# Fitting a nanobody to a bacterial peroxiredoxin

A phenylalanine on a surface loop is the landmark of this site on a bacterial peroxiredoxin, an enzyme that reduces peroxides. The binder is a 121-residue nanobody. All structures and outcomes here are computed predictions, untested by experiment.

Target sequence: MVLRAGEAAPDFELTNHRRSPVKLSDFKGKKNVVLAFHPMAFTPVCANQMTGLETDLQRFEQADAVVFGISTDPQPSKAGWATALGGISFDMLSDFHPHGAVSRQYDVYNEKDGVSARAVFVIDKQGRIAWSKLYEMSQQPDNGEILAALDGVNR

Starting nanobody: EVQLVESGGGLVQAGGFLRLSCELRGSTYGTYVMAWFRQAPGKEREFVAGMLYMGFQAEFVKGRFTISRDNAKSTVYLQMSSLKPEDTAIYFCARIDIPGIDDESEPTTYWGRGTQVTVSS

A model of the two together, with the target as the first chain:
Amino acid sequence: MVLRAGEAAPDFELTNHRRSPVKLSDFKGKKNVVLAFHPMAFTPVCANQMTGLETDLQRFEQADAVVFGISTDPQPSKAGWATALGGISFDMLSDFHPHGAVSRQYDVYNEKDGVSARAVFVIDKQGRIAWSKLYEMSQQPDNGEILAALDGVNR
Amino acid sequence: EVQLVESGGGLVQAGGFLRLSCELRGSTYGTYVMAWFRQAPGKEREFVAGMLYMGFQAEFVKGRFTISRDNAKSTVYLQMSSLKPEDTAIYFCARIDIPGIDDESEPTTYWGRGTQVTVSS
């Protein structure tokens, strides 16, 4: 069961695709955060999701949000993937070591396959989950519903 | 040295199809993505489709373009269908080498010369 609205978002520090650390609590009081968990780099639905987020990135920025794509792929794979996708402007975070540790904290780790489920969390500036949704493996998240959740947060 | 040779571009009417080819010449050492990018006049080069262990594509071509490969010919293909005038661009083949776990360098990209696709209305 994914973490639900009203729960405190577990803090984490993960390496992004550029080998820089990203710590969730650094955004508390500053930005809303969209966490987009996904199974695996270099796969069809994940590529659609990441390129879709890139296309809409300005809309997320206008909602005072930062976007993170999270998977259990190691950092070099995230770097190669961001480059292969034509450059991704948001941070792609590696939940590789300890494997799936952050995905487990958010209750979106698939133990059988060793990857994250496809799930999106909207975290408000107080560090609380304002909205979350678990998707089927083949289902690309609709950015419109994520942006609608951000509108609710920013009221 | 890595060399990429595209072919298969041309003029096609809207709703039509084309198949682009990209032959990889040179080293096949390492882990790398074979990809297609495109650049329309006055626009930046953008990702279209890629292949590592399976094909994937950008959202804007979902359901219309399919990437595949023939390892015996060291060739990747872009099957383009339901073509629109907006798909008019130079299409570039690319190889993106993924750094090893002990390598701090940025991914290396090798580019082909490109092939023109023109979709008339």
């Amino acid at each position: 069961m994914v973490l639900r609205a009203g729960e405190a978002a577990p803090d984490f520090e993960l390496t992004n695709h550029r080998r820089s650390p990203v710590k969730l609590s650094d955004f508390k009081g500053k930005k809303n955060v969209v966490l987009a968990f996904h199974p695996m780099a270099f796969t069809p639905v994940c590529a659609n999701q990441m390129t879709g987020l890139e296309t809409d990135l300005q809309r997320f920025e206008q909602a005072d949000a930062v976007v993170f794509g999270i998977s259990t792929d190691p950092q070099p794979s995230k770097a190669g993937w961001a480059t292969a996708l034509g450059g991704i402007s948001f941070d792609m975070l590696s939940d590789f070591h300890p494997h799936g540790a952050v995905s487990r904290q958010y209750d979106v780790y698939n133990e059988k396959d060793g990857v994250s489920a496809r799930a999106v969390f909207v975290i408000d500036k107080q560090g609380r989950i304002a909205w979350s949704k678990l998707y089927e493996m083949s289902q690309q998240p609709d950015n419109g519903e994520i942006l609608a959740a951000l509108d609710g947060v920013n009221r | 040295e890595v060399q990429l040779v595209e072919s298969g571009g041309g003029l096609v009417q809207a709703g039509g199809f084309l198949r682009l080819s990209c032959e990889l010449r040179g080293s096949t050492y390492g882990t790398y993505v074979m990809a297609w990018f495109r650049q329309a006049p006055g626009k930046e080069r953008e990702f279209v489709a890629g292949m590592l262990y399976m094909g994937f594509q950008a959202e804007f071509v979902k359901g219309r373009f399919t990437i595949s490969r023939d390892n015996a010919k060291s060739t990747v293909y872009l099957q383009m269908s339901s073509l629109k005038p907006e798909d008019t661009a130079i299409y570039f083949c690319a190889r993106i080498d993924i750094p090893g776990i002990d390598d701090e360098s940025e991914p290396t990209t090798y580019w082909g010369r490109g092939t023109q696709v023109t979709v008339s209305s």

Residues are numbered sequentially along each chain, without an antibody numbering scheme. At the start, the target's phenylalanine, F42, is ringed by binder residues V33, L52, Y53, F56 and I98. The nanobody's framework and CDR3 cover a target helix bearing T83 and A84, and CDR3 also reaches target R19. Each round mutates the running best nanobody and is judged against it.

## Round 1

What does M54E+G100P do? M54 in CDR2 rests on target T43 and P44, while G100 in CDR3 grazes target P76.

The pair is predicted to improve binding and becomes the running best. Both new residues keep the old contacts. Elsewhere, binder Q57 and S105 gain backbone hydrogen bonds to target N48 and R19, and I101 meets target P76, although binder F47 and F56 lose some packing. Proline may stiffen CDR3 in a useful shape, but neither mutation is tested alone.

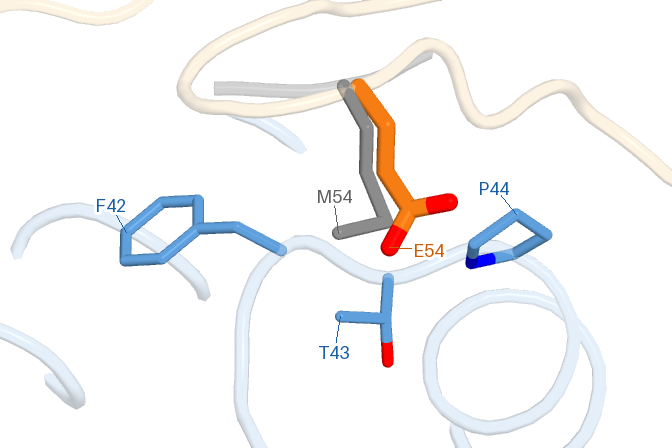
M54E beside target F42, T43 and P44, with the old side chain gray, the new one orange and the target blue. Throughout, dashed lines are the polar contacts of just the one model drawn; a bond that most other predictions lack is treated as absent in the text.

## Round 2

How does I96R+P100N fare? In CDR3, I96 lies against target T83 and A84, and P100 skims target P76.

This variant is expected to reduce affinity sharply, and it cannot be placed reliably on the target. A long, charged arginine probably suits this snug helix surface poorly, and any stiffening from proline is lost too.

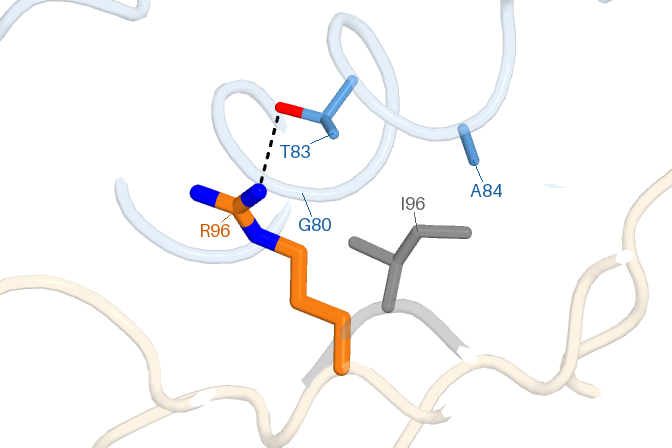
I96R with target G80, T83 and A84.

## Round 3

What follows from F56L+Q57N+P107M? In CDR2, F56 touches target F42, A47 and L85, and Q57 has its backbone hydrogen bond to target N48. P107 in CDR3 sits on target A79, G80 and T83.

The set is predicted to destabilize the complex greatly, leaving its arrangement uncertain. Leucine may underfill the ring's space, and methionine may fit the helix less neatly than compact proline.

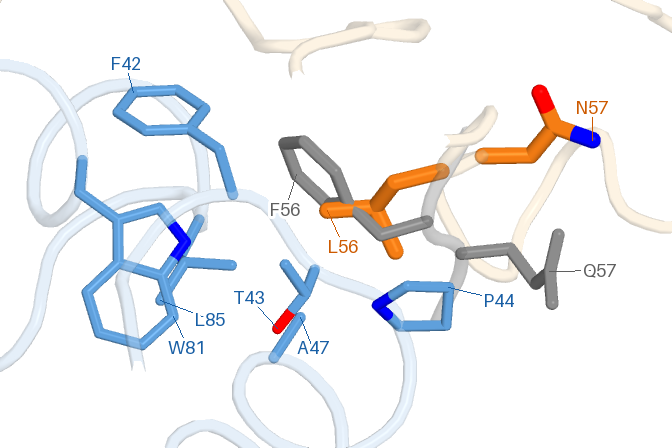
F56L and Q57N near target F42, A47, W81 and L85.

## Round 4

What is the effect of S105E+T109F? In CDR3, S105 makes a backbone hydrogen bond to target R19, and T109 brushes target T83.

The design is far inferior by the score, with no dependable binding geometry. The earlier contacts do not explain this, though a third acid between binder E104 and E106 could disturb the loop.

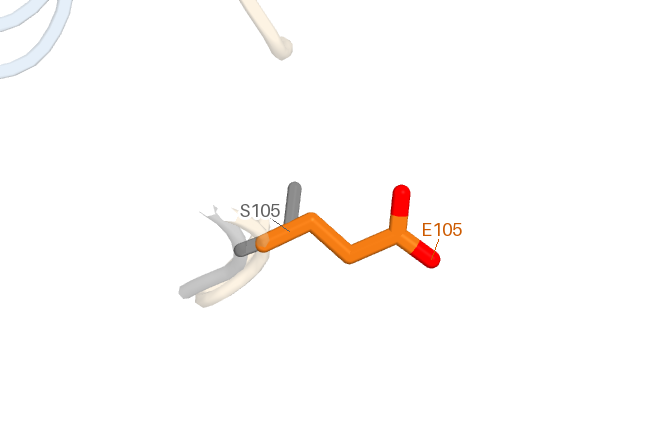
S105E, with no target residue near enough to be drawn.

## Round 5

Where does L52Y+G55D lead? In CDR2, L52 leans on target F42, and G55 just reaches target P44.

The variant is predicted to bind much worse. Both contacts persist and binder Y53 gains a hydrogen bond to the backbone of target A41, but Q57 loses its bond to target N48. The tyrosine hydroxyl may be awkward here, or the loop may need glycine's flexibility.

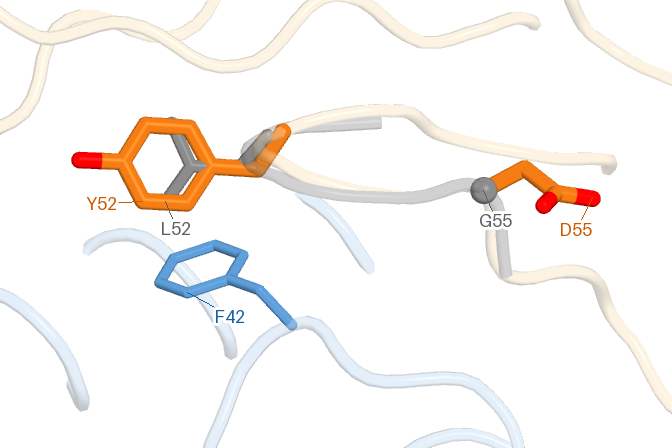
L52Y and G55D with target F42.

## Round 6

What comes of L52D+P99I+E104D? L52 contacts target F42. In CDR3, P99 grazes target P76, while E104 lies along target R19 and makes a backbone hydrogen bond to it.

The trio is predicted to impair binding severely, and no trustworthy complex emerges. Placing a charge against a phenyl ring is a plausible cost, though the CDR3 mutations may contribute.

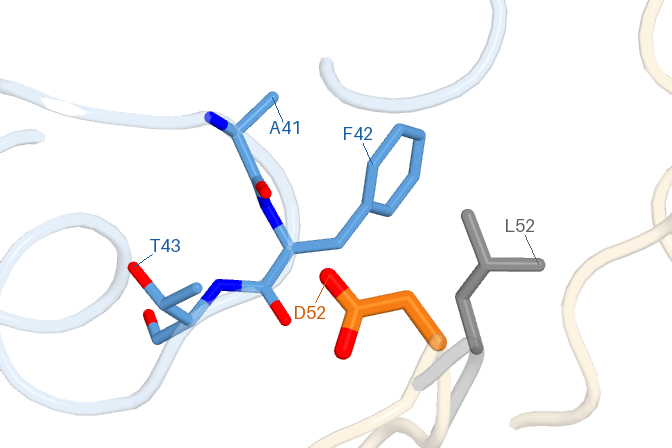
L52D, laid onto the earlier design's pose, with target A41, F42 and T43.

## Round 7

How does E54Q+I101L compare? E54 rests on target T43 and P44, and I101 in CDR3 spans target P76 and F96.

The pair is expected to reduce affinity, so the running best stands. Q54 keeps its contacts, but L101 reaches only P76. Binder S105 loses its bond to target R19, while E59 gains one to target Q140. Isoleucine's branching may suit position 101 better, although the lost charge at 54 could also matter.

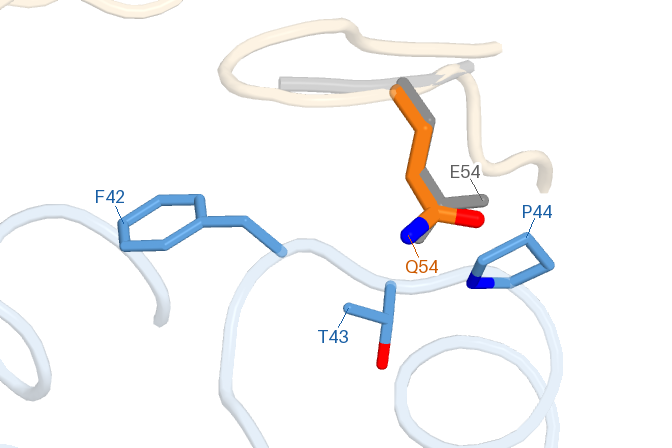
E54Q beside target F42, T43 and P44.

## Round 8

What happens with L52I+I101W+E104D? L52 touches target F42, I101 touches target P76 and F96, and E104 holds target R19.

The design is far inferior by the score, and its position on the target is unresolved. Tryptophan may be too bulky for the site, and the shorter aspartate may cover less of R19.

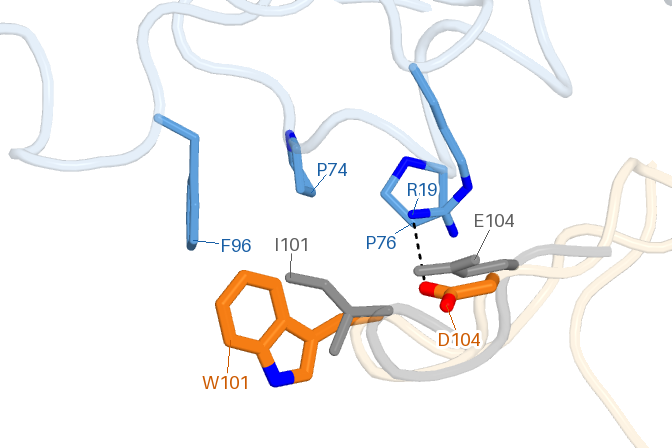
I101W and E104D with target R19, P74, P76 and F96.

## Round 9

What does I96V+I98V+P107D change? Within CDR3, I96 meets target T83 and A84, I98 bridges target F42 and P76, and P107 covers target A79, G80 and T83.

These mutations are predicted to destabilize the complex heavily, and no clear docking remains. Each valine removes a carbon and aspartate brings charge to a largely nonpolar surface, so the hydrophobic fit probably suffers.

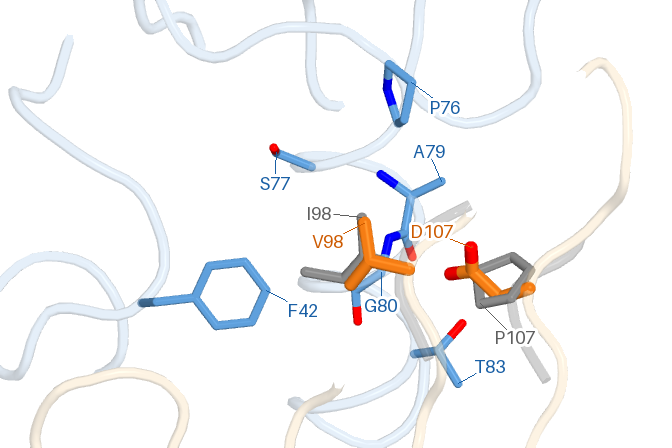
P107D and I98V near target F42, P76, A79, G80 and T83.

## Round 10

How does V33I+S105N+T109I turn out? V33 in CDR1 touches target F42 and A84, S105 bonds to target R19, and T109 skims target T83.

The variant is predicted to bind much worse. I33 adds target G80 and I109 settles against T83, but N105 has no lasting contact. Binder Y53 also loses target M40, and Q57 its bond to target N48. The extra bulk may displace neighboring loops, so added packing need not help.

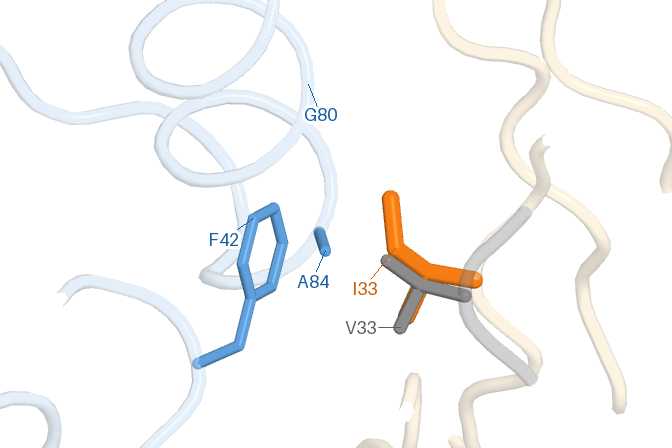
V33I with target F42, G80 and A84.

## Round 11

What results from L52T+Y53V? Both CDR2 residues contact target F42, and Y53 also reaches target M40.

The pair is expected to reduce affinity greatly, and the binding mode becomes uncertain. Two short, branched side chains may leave F42 poorly covered.

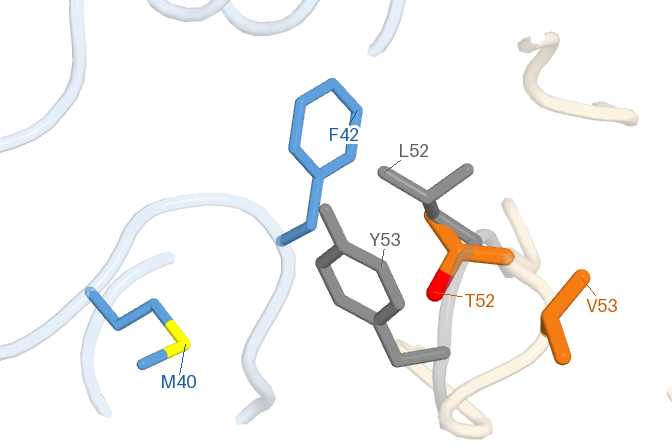
Y53V and L52T beside target M40 and F42.

## Round 12

Where does F56I+E106N leave the design? F56 nestles among target F42, A47 and L85, and E106 in CDR3 forms a salt bridge with target R19.

It is predicted to impair binding badly, with no reliable placement. Asparagine cannot form a salt bridge, and isoleucine lacks the ring's broad face. Either loss could be responsible.

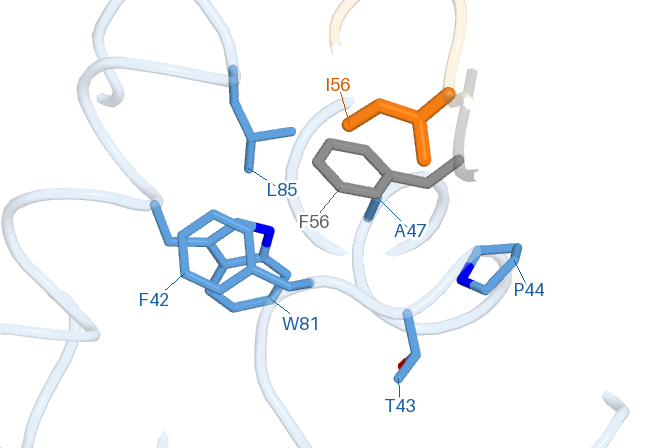
F56I near target F42, A47, W81 and L85.

## Round 13

What about Y53L+I98V? Y53 lies on target M40 and F42, and I98 on target F42 and P76.

The variant is far inferior by the score and finds no convincing orientation. I98V also features in round 9, which casts suspicion on trimming this contact without isolating it.

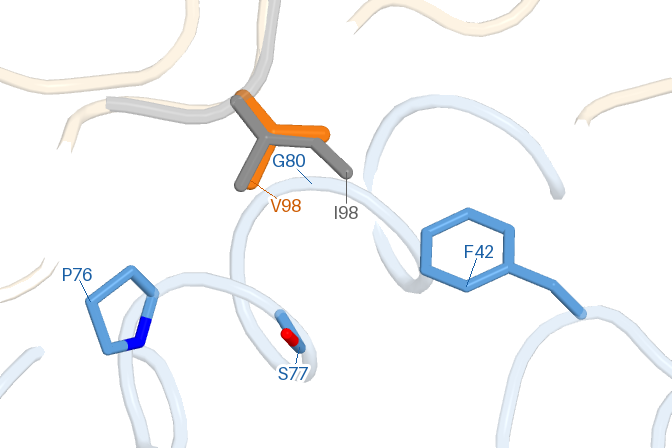
I98V with target F42, P76, S77 and G80.

## Round 14

What does L52F+Y53R+E106D bring? L52 touches target F42, Y53 touches target M40 and F42, and E106 pairs with target R19.

The combination is predicted to stabilize the complex and becomes the running best. F52 stays against F42, D106 keeps the salt bridge, and R53 has no persistent target contact. Ring-to-ring packing may offset the lost tyrosine, though credit cannot be divided among the three. Tyrosine at 53 is evidently dispensable here, and a ring at 52 is unlikely by itself to explain round 5.

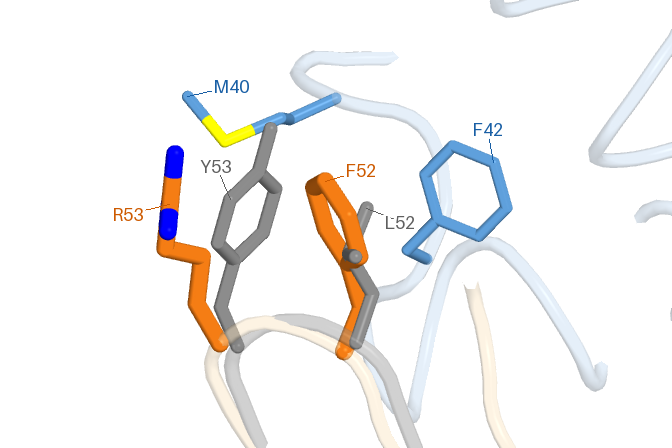
Y53R and L52F beside target M40 and F42.

## Round 15

How does A35M+P99W perform? A35 in CDR1 only just meets target A84, and P99 grazes target P76.

The design is predicted to bind far worse, and its pose is unreliable. Both replacements are much larger and may crowd the interface or distort the nanobody.

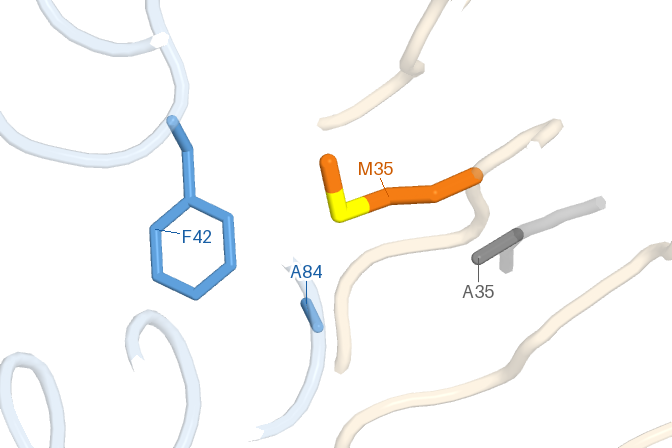
A35M with target F42 and A84.

## Round 16

What follows from S105L+D106N? Both residues engage target R19, S105 through a backbone hydrogen bond and D106 through a salt bridge.

The pair is expected to reduce affinity and is not kept. L105 merely brushes R19, and N106 makes no stable contact. Losing both polar links is the likely reason.

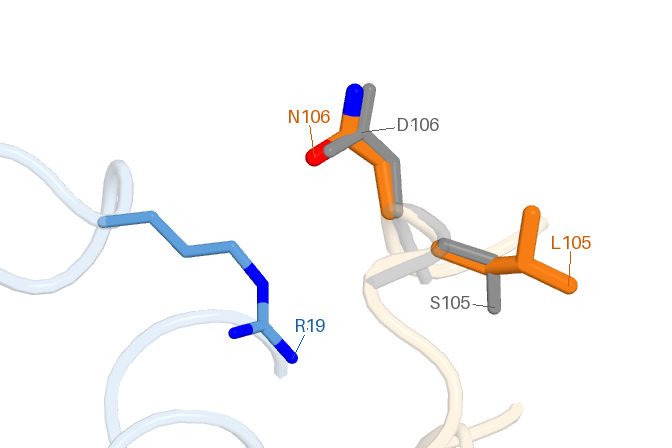
S105L and D106N with target R19.

## What this target wants

The best design comes from round 14 and carries L52F+Y53R+M54E+G100P+E106D. It is far superior to the start by the score, and its interface is predicted with confidence.

Final nanobody: EVQLVESGGGLVQAGGFLRLSCELRGSTYGTYVMAWFRQAPGKEREFVAGMFREGFQAEFVKGRFTISRDNAKSTVYLQMSSLKPEDTAIYFCARIDIPPIDDESDPTTYWGRGTQVTVSS

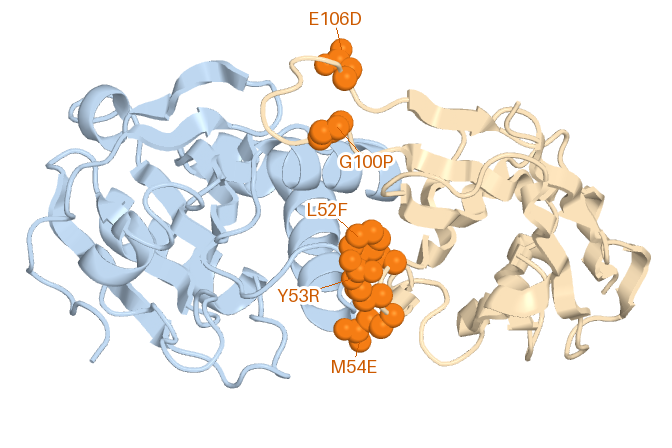
The final complex, with the target pale blue, the binder pale orange and side chains that differ from the start as orange spheres.

The predictions favor a close hydrophobic collar around target F42, made of binder V33, F52, F56 and I98. They also favor nonpolar cover for the target's P76–L85 helix, supplied by I96, P107 and framework F37 and F47, with I101 bridging target P76 and F96.

At target R19, the favored designs keep an acid at binder position 106, with backbone hydrogen bonds from E104 and S105. Binder Q57 and K62 bond to target N48, E54 rests on target T43 and P44, and P100 may steady CDR3.

Because mutations always come in groups, the cautions are inferences. The predictions argue against shrinking positions 52, 56 and 98, putting charge at 52, 96 or 107, adding much bulk at 35, 99 or 101, and neutralizing the acid that faces target R19.